The binder covers a patch of β-strands, adjoining loops and a short helical segment on the bleomycin resistance protein from Azospirillaceae. All structures and binding outcomes described here are computational predictions, not measurements.

Target sequence: MAVRMEQVAPVLPVRDLQAALAHYRRLGFEASAYDDTAADPDYGFLSWGGVSLHLARVPDLDPASSVSACYLYVSDADALHAAWLAAGAGGRLTAPADTPYGLREFAHIDPDGNLLRLGAPLPPDGP

Starting 90-residue minibinder: SKLEKLRKLTEAYIEQIKEFVKEENNKQAYFYAGMAADIMIKELDNVDDLDAIIELFEYFAEQLNEIFDSEEGKEFIKTLKDTFEEAVNQ

Predicted starting complex, target first:
Amino acid sequence: MAVRMEQVAPVLPVRDLQAALAHYRRLGFEASAYDDTAADPDYGFLSWGGVSLHLARVPDLDPASSVSACYLYVSDADALHAAWLAAGAGGRLTAPADTPYGLREFAHIDPDGNLLRLGAPLPPDGP
Amino acid sequence: SKLEKLRKLTEAYIEQIKEFVKEENNKQAYFYAGMAADIMIKELDNVDDLDAIIELFEYFAEQLNEIFDSEEGKEFIKTLKDTFEEAVNQ
């Protein structure tokens, strides 16, 4: 019988799990801790539609040493960027720009140094 | 140092971008250039020497200018420069 892979969830290391859960909730993710009865949980789950990410607590993380990155394909980069800018969460956002690989794209760097790149298919460039 | 590691990483991206262009895989070359540029934006908050990151990005853009000789490539280099300059002013 053929083995199937079912889905993937990138794991983002964060220094403070509760702060990171709050950050991603402000961005619009559903966010919960594993074992939410613990006083200091060390693992979390993010979801948005069919997209899942995990958070792992690494209190001594050096954001400057992070190589954590993932690419999120989204339906509308400008709408998402505007919503994230208005949310006023921490970290950095770059301005959306068209790319020669067919995506309109921006980036978010969260406070723990995780790089998220977000791209949507370019709209048809008719006359 | 963190800056020295970033310089080495940037050189590694430049070499991989050159390989994609030799293979005529320009879309992957562009995608990798965008990734390297976003990494340098990320590092704006992580190093003490802002001028060194700016110089590294300018070096990177100059290398891309030698690698990409099409109008599409030149336009993308300008996009990367504009995005980086906006990030510096954030």
């Amino acid at each position: 019988m053929a083995v199937r892979m079912e889905q993937v969830a990138p794991v983002l290391p964060v220094r403070d799990l509760q702060a990171a859960l709050a950050h991603y909730r402000r961005l619009g993710f559903e966010a919960s801790a594993y074992d939410d009865t613990a006083a200091d949980p060390d693992y979390g789950f993010l979801s948005w539609g069919g997209v899942s990410l995990h958070l792992a607590r690494v209190p001594d993380l050096d954001p400057a040493s992070s190589v954590s990155a993932c690419y999120l394909y989204v339906s509308d980069a400008d709408a998402l960027h505007a919503a994230w800018l208005a949310a006023g969460a921490g970290g950095r956002l770059t301005a959306p720009a068209d790319t020669p690989y067919g995506l309109r794209e921006f980036a978010h760097i969260d406070p723990d140094g995780n790089l998220l790149r977000l791209g949507a298919p370019l709209p048809p460039d008719g006359p | 140092s963190k800056l020295e590691k970033l310089r080495k990483l940037t050189e590694a991206y430049i070499e991989q971008i050159k390989e994609f262009v030799k293979e005529e895989n320009n879309k992957q070359a562009y995608f990798y250039a965008g990734m390297a540029a976003d990494i340098m934006i990320k590092e704006l908050d992580n190093v003490d020497d802002l001028d060194a990151i700016i110089e590294l990005f300018e070096y990177f853009a100059e290398q891309l200018n030698e690698i990409f000789d099409s109008e599409e490539g030149k336009e993308f280099i300008k996009t990367l420069k504009d995005t980086f300059e906006e990030a510096v002013n954030q």

Each variant is made from, and compared with, the best design so far, called the parent.

## Variant 1: E86V

Binder Glu86, in helix 4, only grazes target Ala95. With E86V, the predicted strength of binding persists. Valine finds no stable contact, suggesting a peripheral position, and the parent stays.

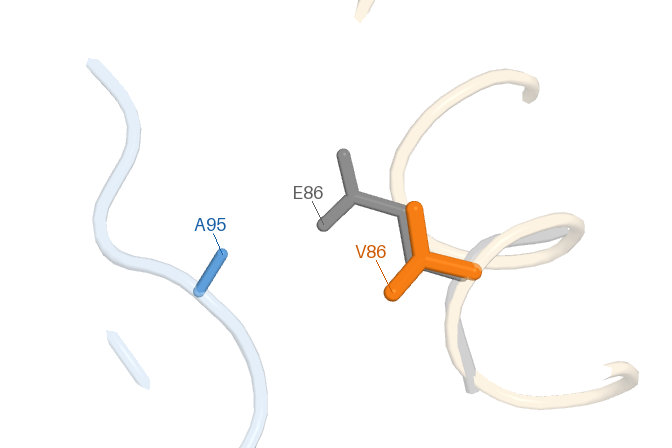
E86V beside target Ala95, with the old side chain gray, the new one orange and target residues blue. Dashes in these pictures mark polar contacts in a single prediction; the discussion ignores those that don't recur across predictions.

## Variant 2: K42N

Binder Lys42, in helix 2, hydrogen-bonds to the backbone of target Pro63 and Ser66 and lies against Ser66, Ile109 and Gly113. In the modelled complex, K42N hurts binding and is dropped. Asparagine touches target Ile109 and bonds to the Gly113 backbone, but seems too short to keep lysine's hydrogen bonds.

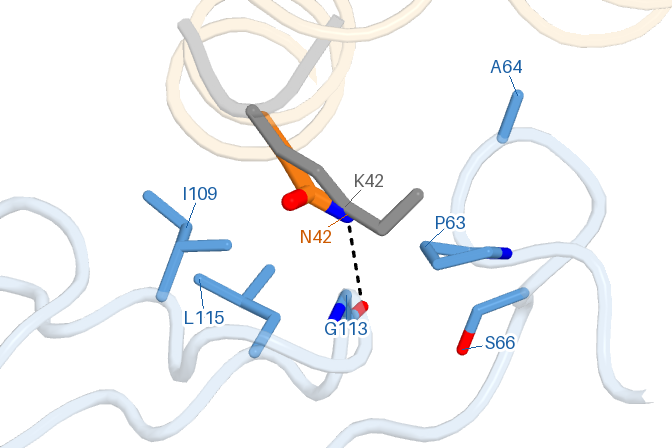
K42N with target Pro63, Ser66, Ile109 and Gly113.

## Variant 3: Q90M

The binder's terminal Gln90 hydrogen-bonds to target Arg92 and the Leu93 backbone. Q90M likely leaves complex formation unaffected, and the parent stays. Methionine merely brushes both residues, so those bonds probably contribute little.

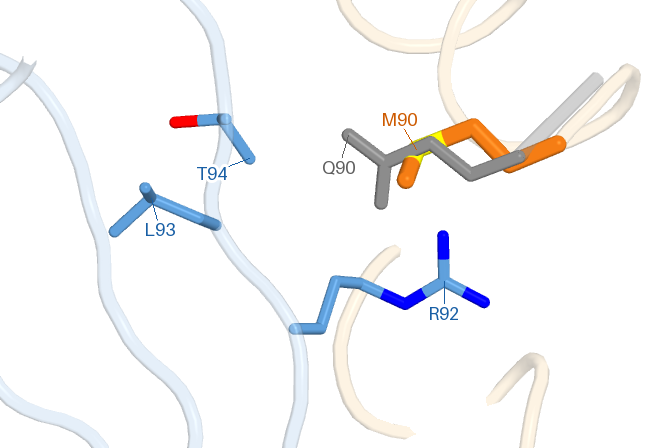
Q90M near target Arg92, Leu93 and Thr94.

## Variant 4: D38F

Binder Asp38, in helix 2, forms a salt bridge with target Arg117 and touches Leu115, close to the like-charged Glu105. The central point about D38F is that it greatly strengthens the predicted interaction, making this variant the parent.

The ring rests on target Thr94, Glu105, Ala107, Leu115 and Arg117. Binder Lys27 also gains contact with target Tyr101, and binder Phe31 with target Arg117. Covering this partly nonpolar strand surface and relieving charge repulsion probably outweigh the lost salt bridge.

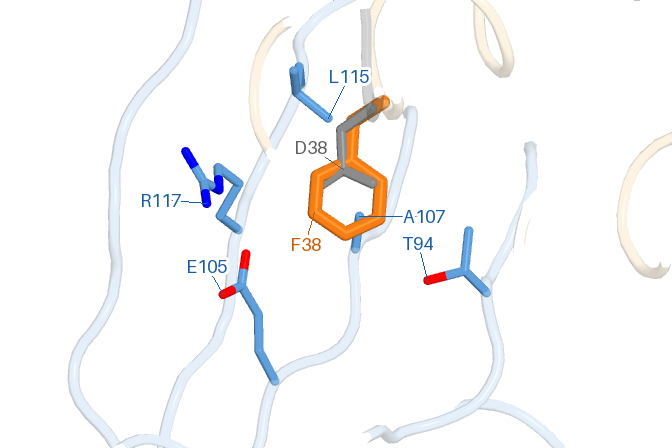
D38F among target Thr94, Glu105, Ala107, Leu115 and Arg117.

## Variant 5: N46Y

Binder Asn46, in helix 2, touches target Ala64. The N46Y variant is likely tighter than the parent and replaces it. Tyrosine covers target Pro63 as well as Ala64, plausibly because a flat ring suits these nonpolar residues. Binder Glu43 and Leu44 now reach target Ala64 and Arg92, respectively, while binder Ile41 leaves target Thr94.

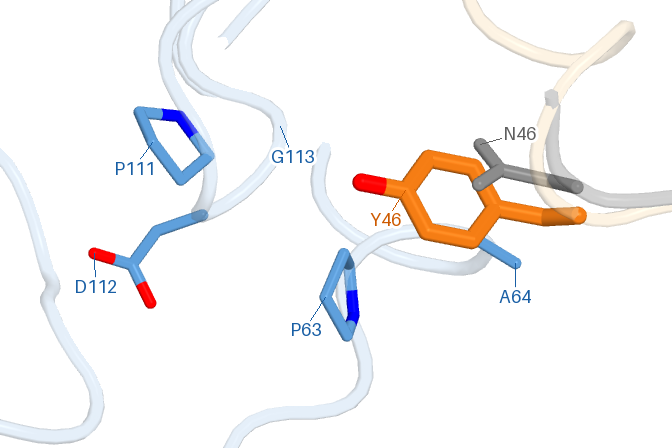
N46Y with target Pro63, Ala64 and Gly113.

## Variant 6: Y46F, V47I, F76Y, A87Q

Binder Tyr46 covers target Pro63 and Ala64, while the binder's loop residue Val47 lacks a stable contact. In helix 4, Phe76 lies on target Thr99, Pro100 and Tyr101, and binder Ala87 bonds through its backbone to target Arg92. With all four swaps, predicted binding strength grows, and this variant becomes the parent.

Phe46 additionally reaches target Gly113, and Ile47 grazes target Ala64. Tyr76 adds a hydrogen bond to target Tyr101. Gln87 adds bonds to target Arg92 and the Leu93 backbone and touches Thr94. These polar links may help, but no swap can be credited alone.

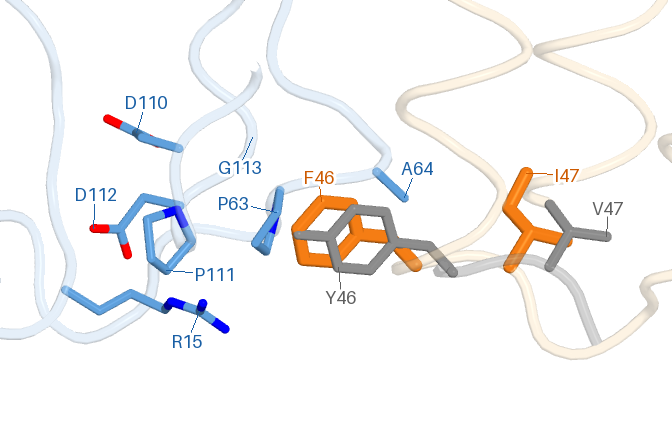
Y46F and V47I near target Pro63, Ala64 and Gly113.

## Variant 7: K2R

Binder Lys2, in helix 1, forms a salt bridge with target Asp62 and touches Ala64. Evaluated computationally, K2R hurts binding and is dropped. Arginine keeps both interactions, and contacts elsewhere are both gained and lost, leaving no clear explanation.

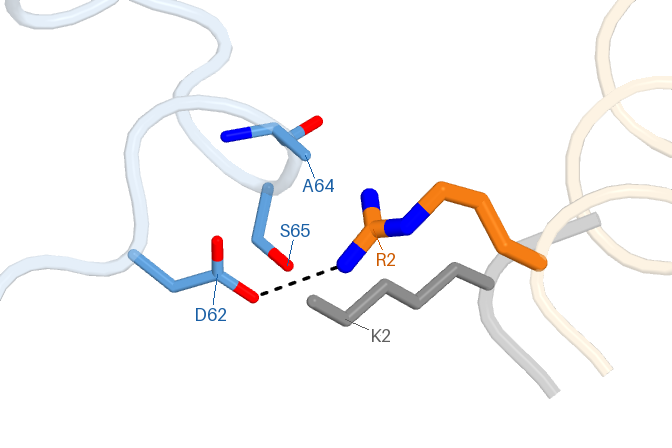
K2R beside target Asp62, Ala64 and Ser65.

## Variant 8: Y30R, F31W, F46S, T83I

In binder helix 2, Tyr30 touches target Pro100 and Tyr101; Phe31 meets target Tyr71, Tyr101 and Arg117; and Phe46 covers target Pro63, Ala64 and Gly113. In helix 4, Thr83 touches target Thr94. Together, the swaps likely disfavor complex formation strongly, and none is kept.

Trp31 and Ile83 preserve their positions' contacts, but Arg30 loses target Tyr101 and Ser46 retains only target Ala64. Removing the rings is a plausible cause, though the effects are not separated.

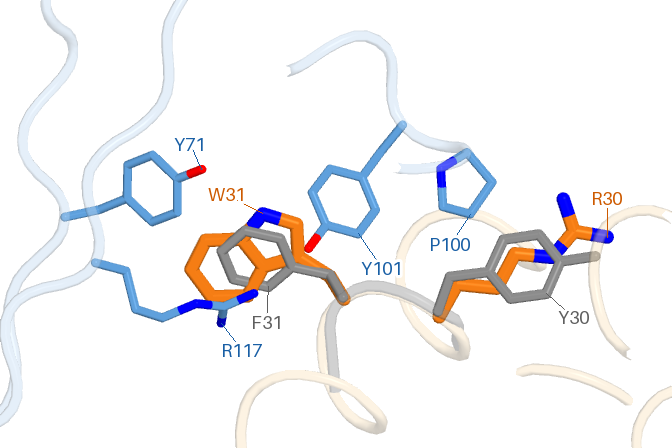
F31W and Y30R with target Tyr71, Pro100, Tyr101 and Arg117.

## Variant 9: K2R, G34A, I41K, Q87L

Binder Lys2 pairs with target Asp62. In helix 2, Gly34 grazes target Arg117 and Ile41 touches target Ile109, while binder Gln87 engages target Arg92, Leu93 and Thr94. The main finding is that these swaps greatly weaken the predicted interaction, so the parent stays.

The binder cannot be placed reliably, leaving no contacts to interpret. K2R is unfavorable alone, and a charge at position 41, crowding at 34 or lost hydrogen bonds at 87 might add to the cost.

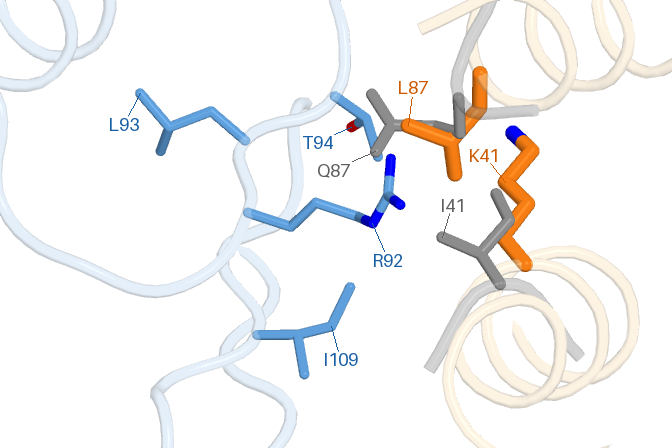
Q87L and I41K with target Arg92, Leu93, Thr94 and Ile109.

## Variant 10: I41W

Binder Ile41 makes a hydrophobic contact with target Ile109. The I41W variant is likely far looser than the parent and is dropped. Tryptophan meets target Thr94 instead, perhaps because it is too bulky for the space isoleucine occupies.

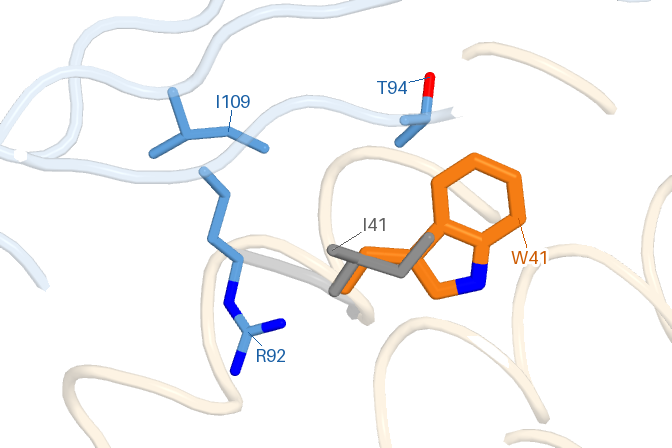
I41W near target Arg92, Thr94 and Ile109.

## Variant 11: F31Y

Binder Phe31 nestles against target Tyr71, Tyr101 and Arg117, bonding to the last through its own backbone. For F31Y, computed binding strength holds, and the parent stays. Tyrosine keeps these contacts, and its hydroxyl apparently adds little.

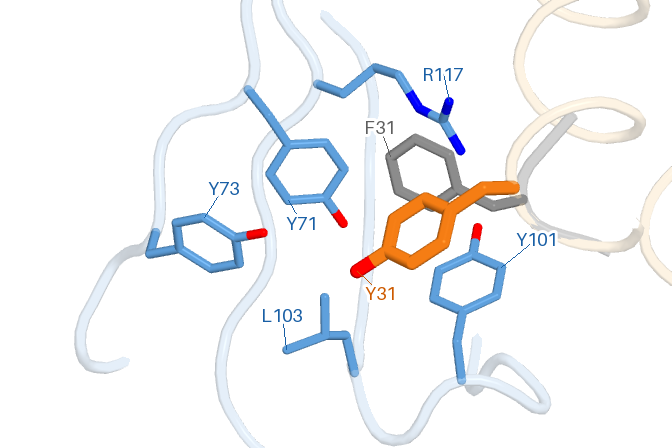
F31Y among target Tyr71, Tyr101 and Arg117.

## Variant 12: Y30F

Binder Tyr30 rests on target Pro100 and Tyr101. As modelled, Y30F neither helps nor hurts binding and is not adopted. Phenylalanine touches the same residues, suggesting that the hydroxyl is dispensable.

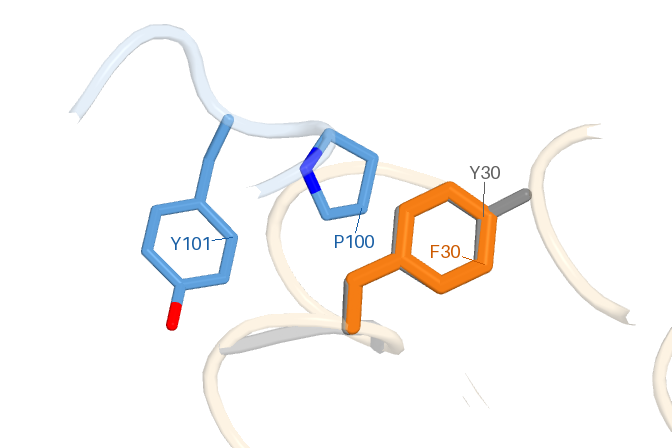
Y30F beside target Pro100 and Tyr101.

## Variant 13: Y30I

The same binder tyrosine, against target Pro100 and Tyr101, now becomes isoleucine. Y30I likely disfavors complex formation, and the parent stays. Isoleucine still touches both, but binder Lys27 loses target Tyr101, and binder Phe31 loses target Tyr71 and its bond to Arg117. A ring at position 30 may help seat this part of the helix.

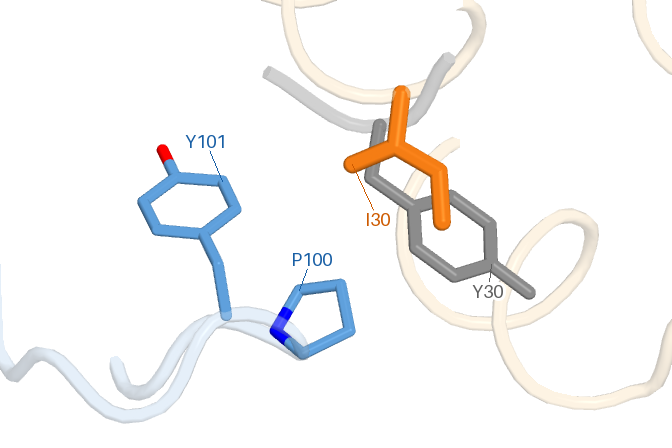
Y30I beside target Pro100 and Tyr101.

## Variant 14: K42L

Binder Lys42 bonds to the backbone of target Pro63 and Ser66 while touching Ile109 and Gly113. The point to note about K42L is that it weakens the predicted interaction, so it is dropped. Leucine preserves the packing but cannot donate side-chain hydrogen bonds. Together with K42N, this suggests that both lysine's reach and its amino group matter.

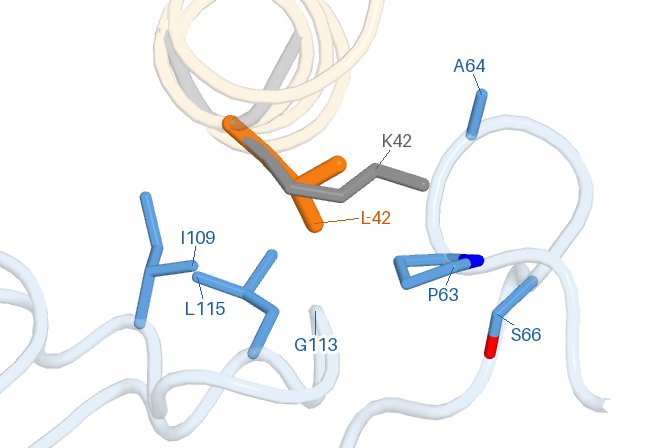
K42L with target Pro63, Ser66, Ile109 and Gly113.

## Variant 15: Q90F

In this parent, binder Gln90 only brushes target Arg92 and Leu93. The Q90F variant is likely on par with the parent, which stays. Phenylalanine makes no lasting contact, again suggesting that the terminus contributes little.

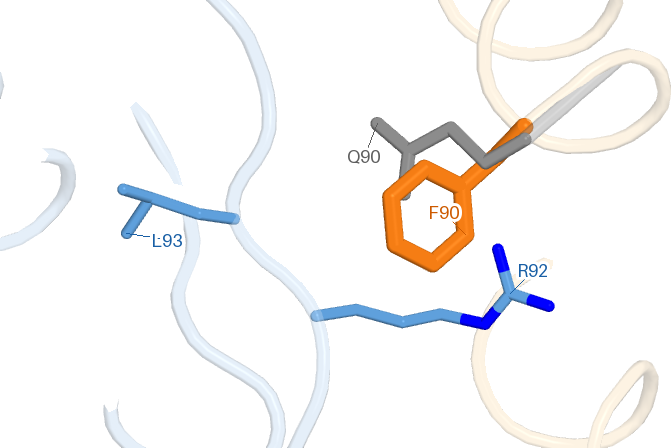
Q90F near target Arg92 and Leu93.

## Variant 16: F38S, E43T, I47V, Y76V

Binder Phe38 covers target Thr94, Ala107, Leu115 and Arg117. Binder Glu43 touches target Ala64, which binder Ile47 grazes, and binder Tyr76 engages target Thr99, Pro100 and Tyr101. With these swaps, predicted binding strength shrinks sharply, and none is kept.

Ser38 retains only target Leu115, and Val76 only target Pro100, while Thr43 and Val47 skim target Ala64. Lost aromatic packing probably dominates, although no swap is isolated.

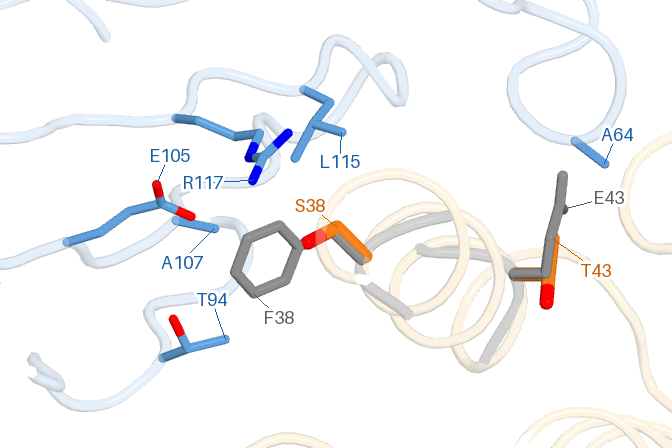
F38S and E43T with target Ala64, Thr94, Ala107, Leu115 and Arg117.

## Variant 17: T79H

Binder Thr79, in helix 4, lightly touches target Ala97. In the calculation, T79H neither helps nor hurts binding, and the parent stays. Histidine sits more fully against target Ala97, but that contact appears to be worth little.

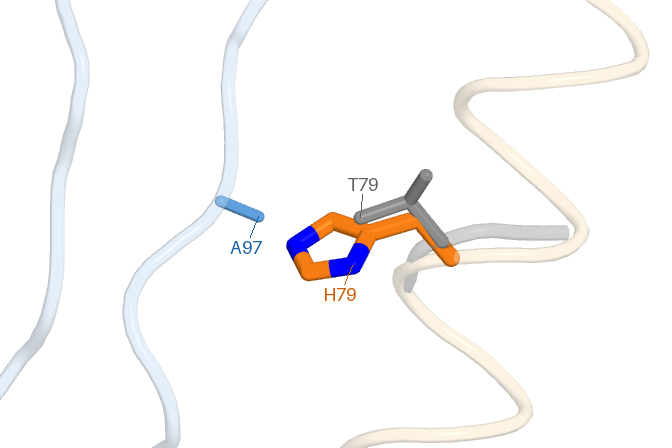
T79H beside target Ala97.

## Final design and target preferences

The best design is variant 6, carrying D38F, N46F, V47I, F76Y and A87Q. It is predicted to bind far better than the start, with a confidently modelled interface.

Final sequence: SKLEKLRKLTEAYIEQIKEFVKEENNKQAYFYAGMAAFIMIKELDFIDDLDAIIELFEYFAEQLNEIFDSEEGKEYIKTLKDTFEEQVNQ

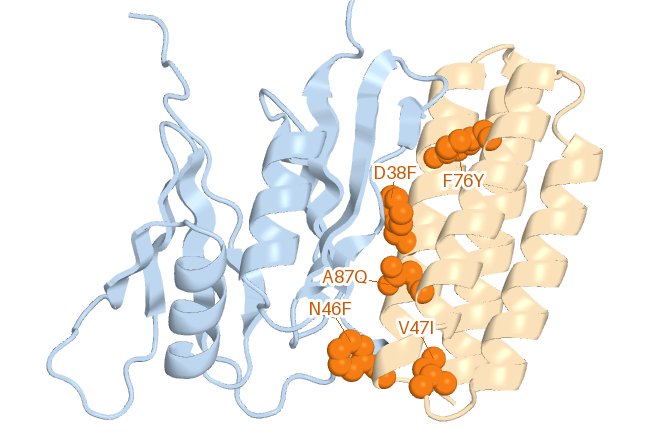
The final complex, with the target pale blue, the binder pale orange and side chains that differ from the start as orange spheres.

The predictions favor aromatic side chains along binder helix 2. The clearest case is phenylalanine at 38, over target Ala107 and Leu115. Rings also suit position 46, against target Pro63 and Ala64, and positions 30 and 31, around target Tyr101, where phenylalanine and tyrosine serve equally. Between these patches, the predictions favor isoleucine at 41 beside target Ile109 and lysine at 42 reaching the target backbone. Lysine is preferred to arginine at 2. Binder Tyr76 and Gln87 combine packing with hydrogen bonds, though their support comes only from combined swaps.

The predictions argue against aspartate at 38, tryptophan at 41, isoleucine at 30, shorter side chains at 42, and removing several interface rings together. The swaps tried at binder positions 79, 86 and 90 offer no expected gain.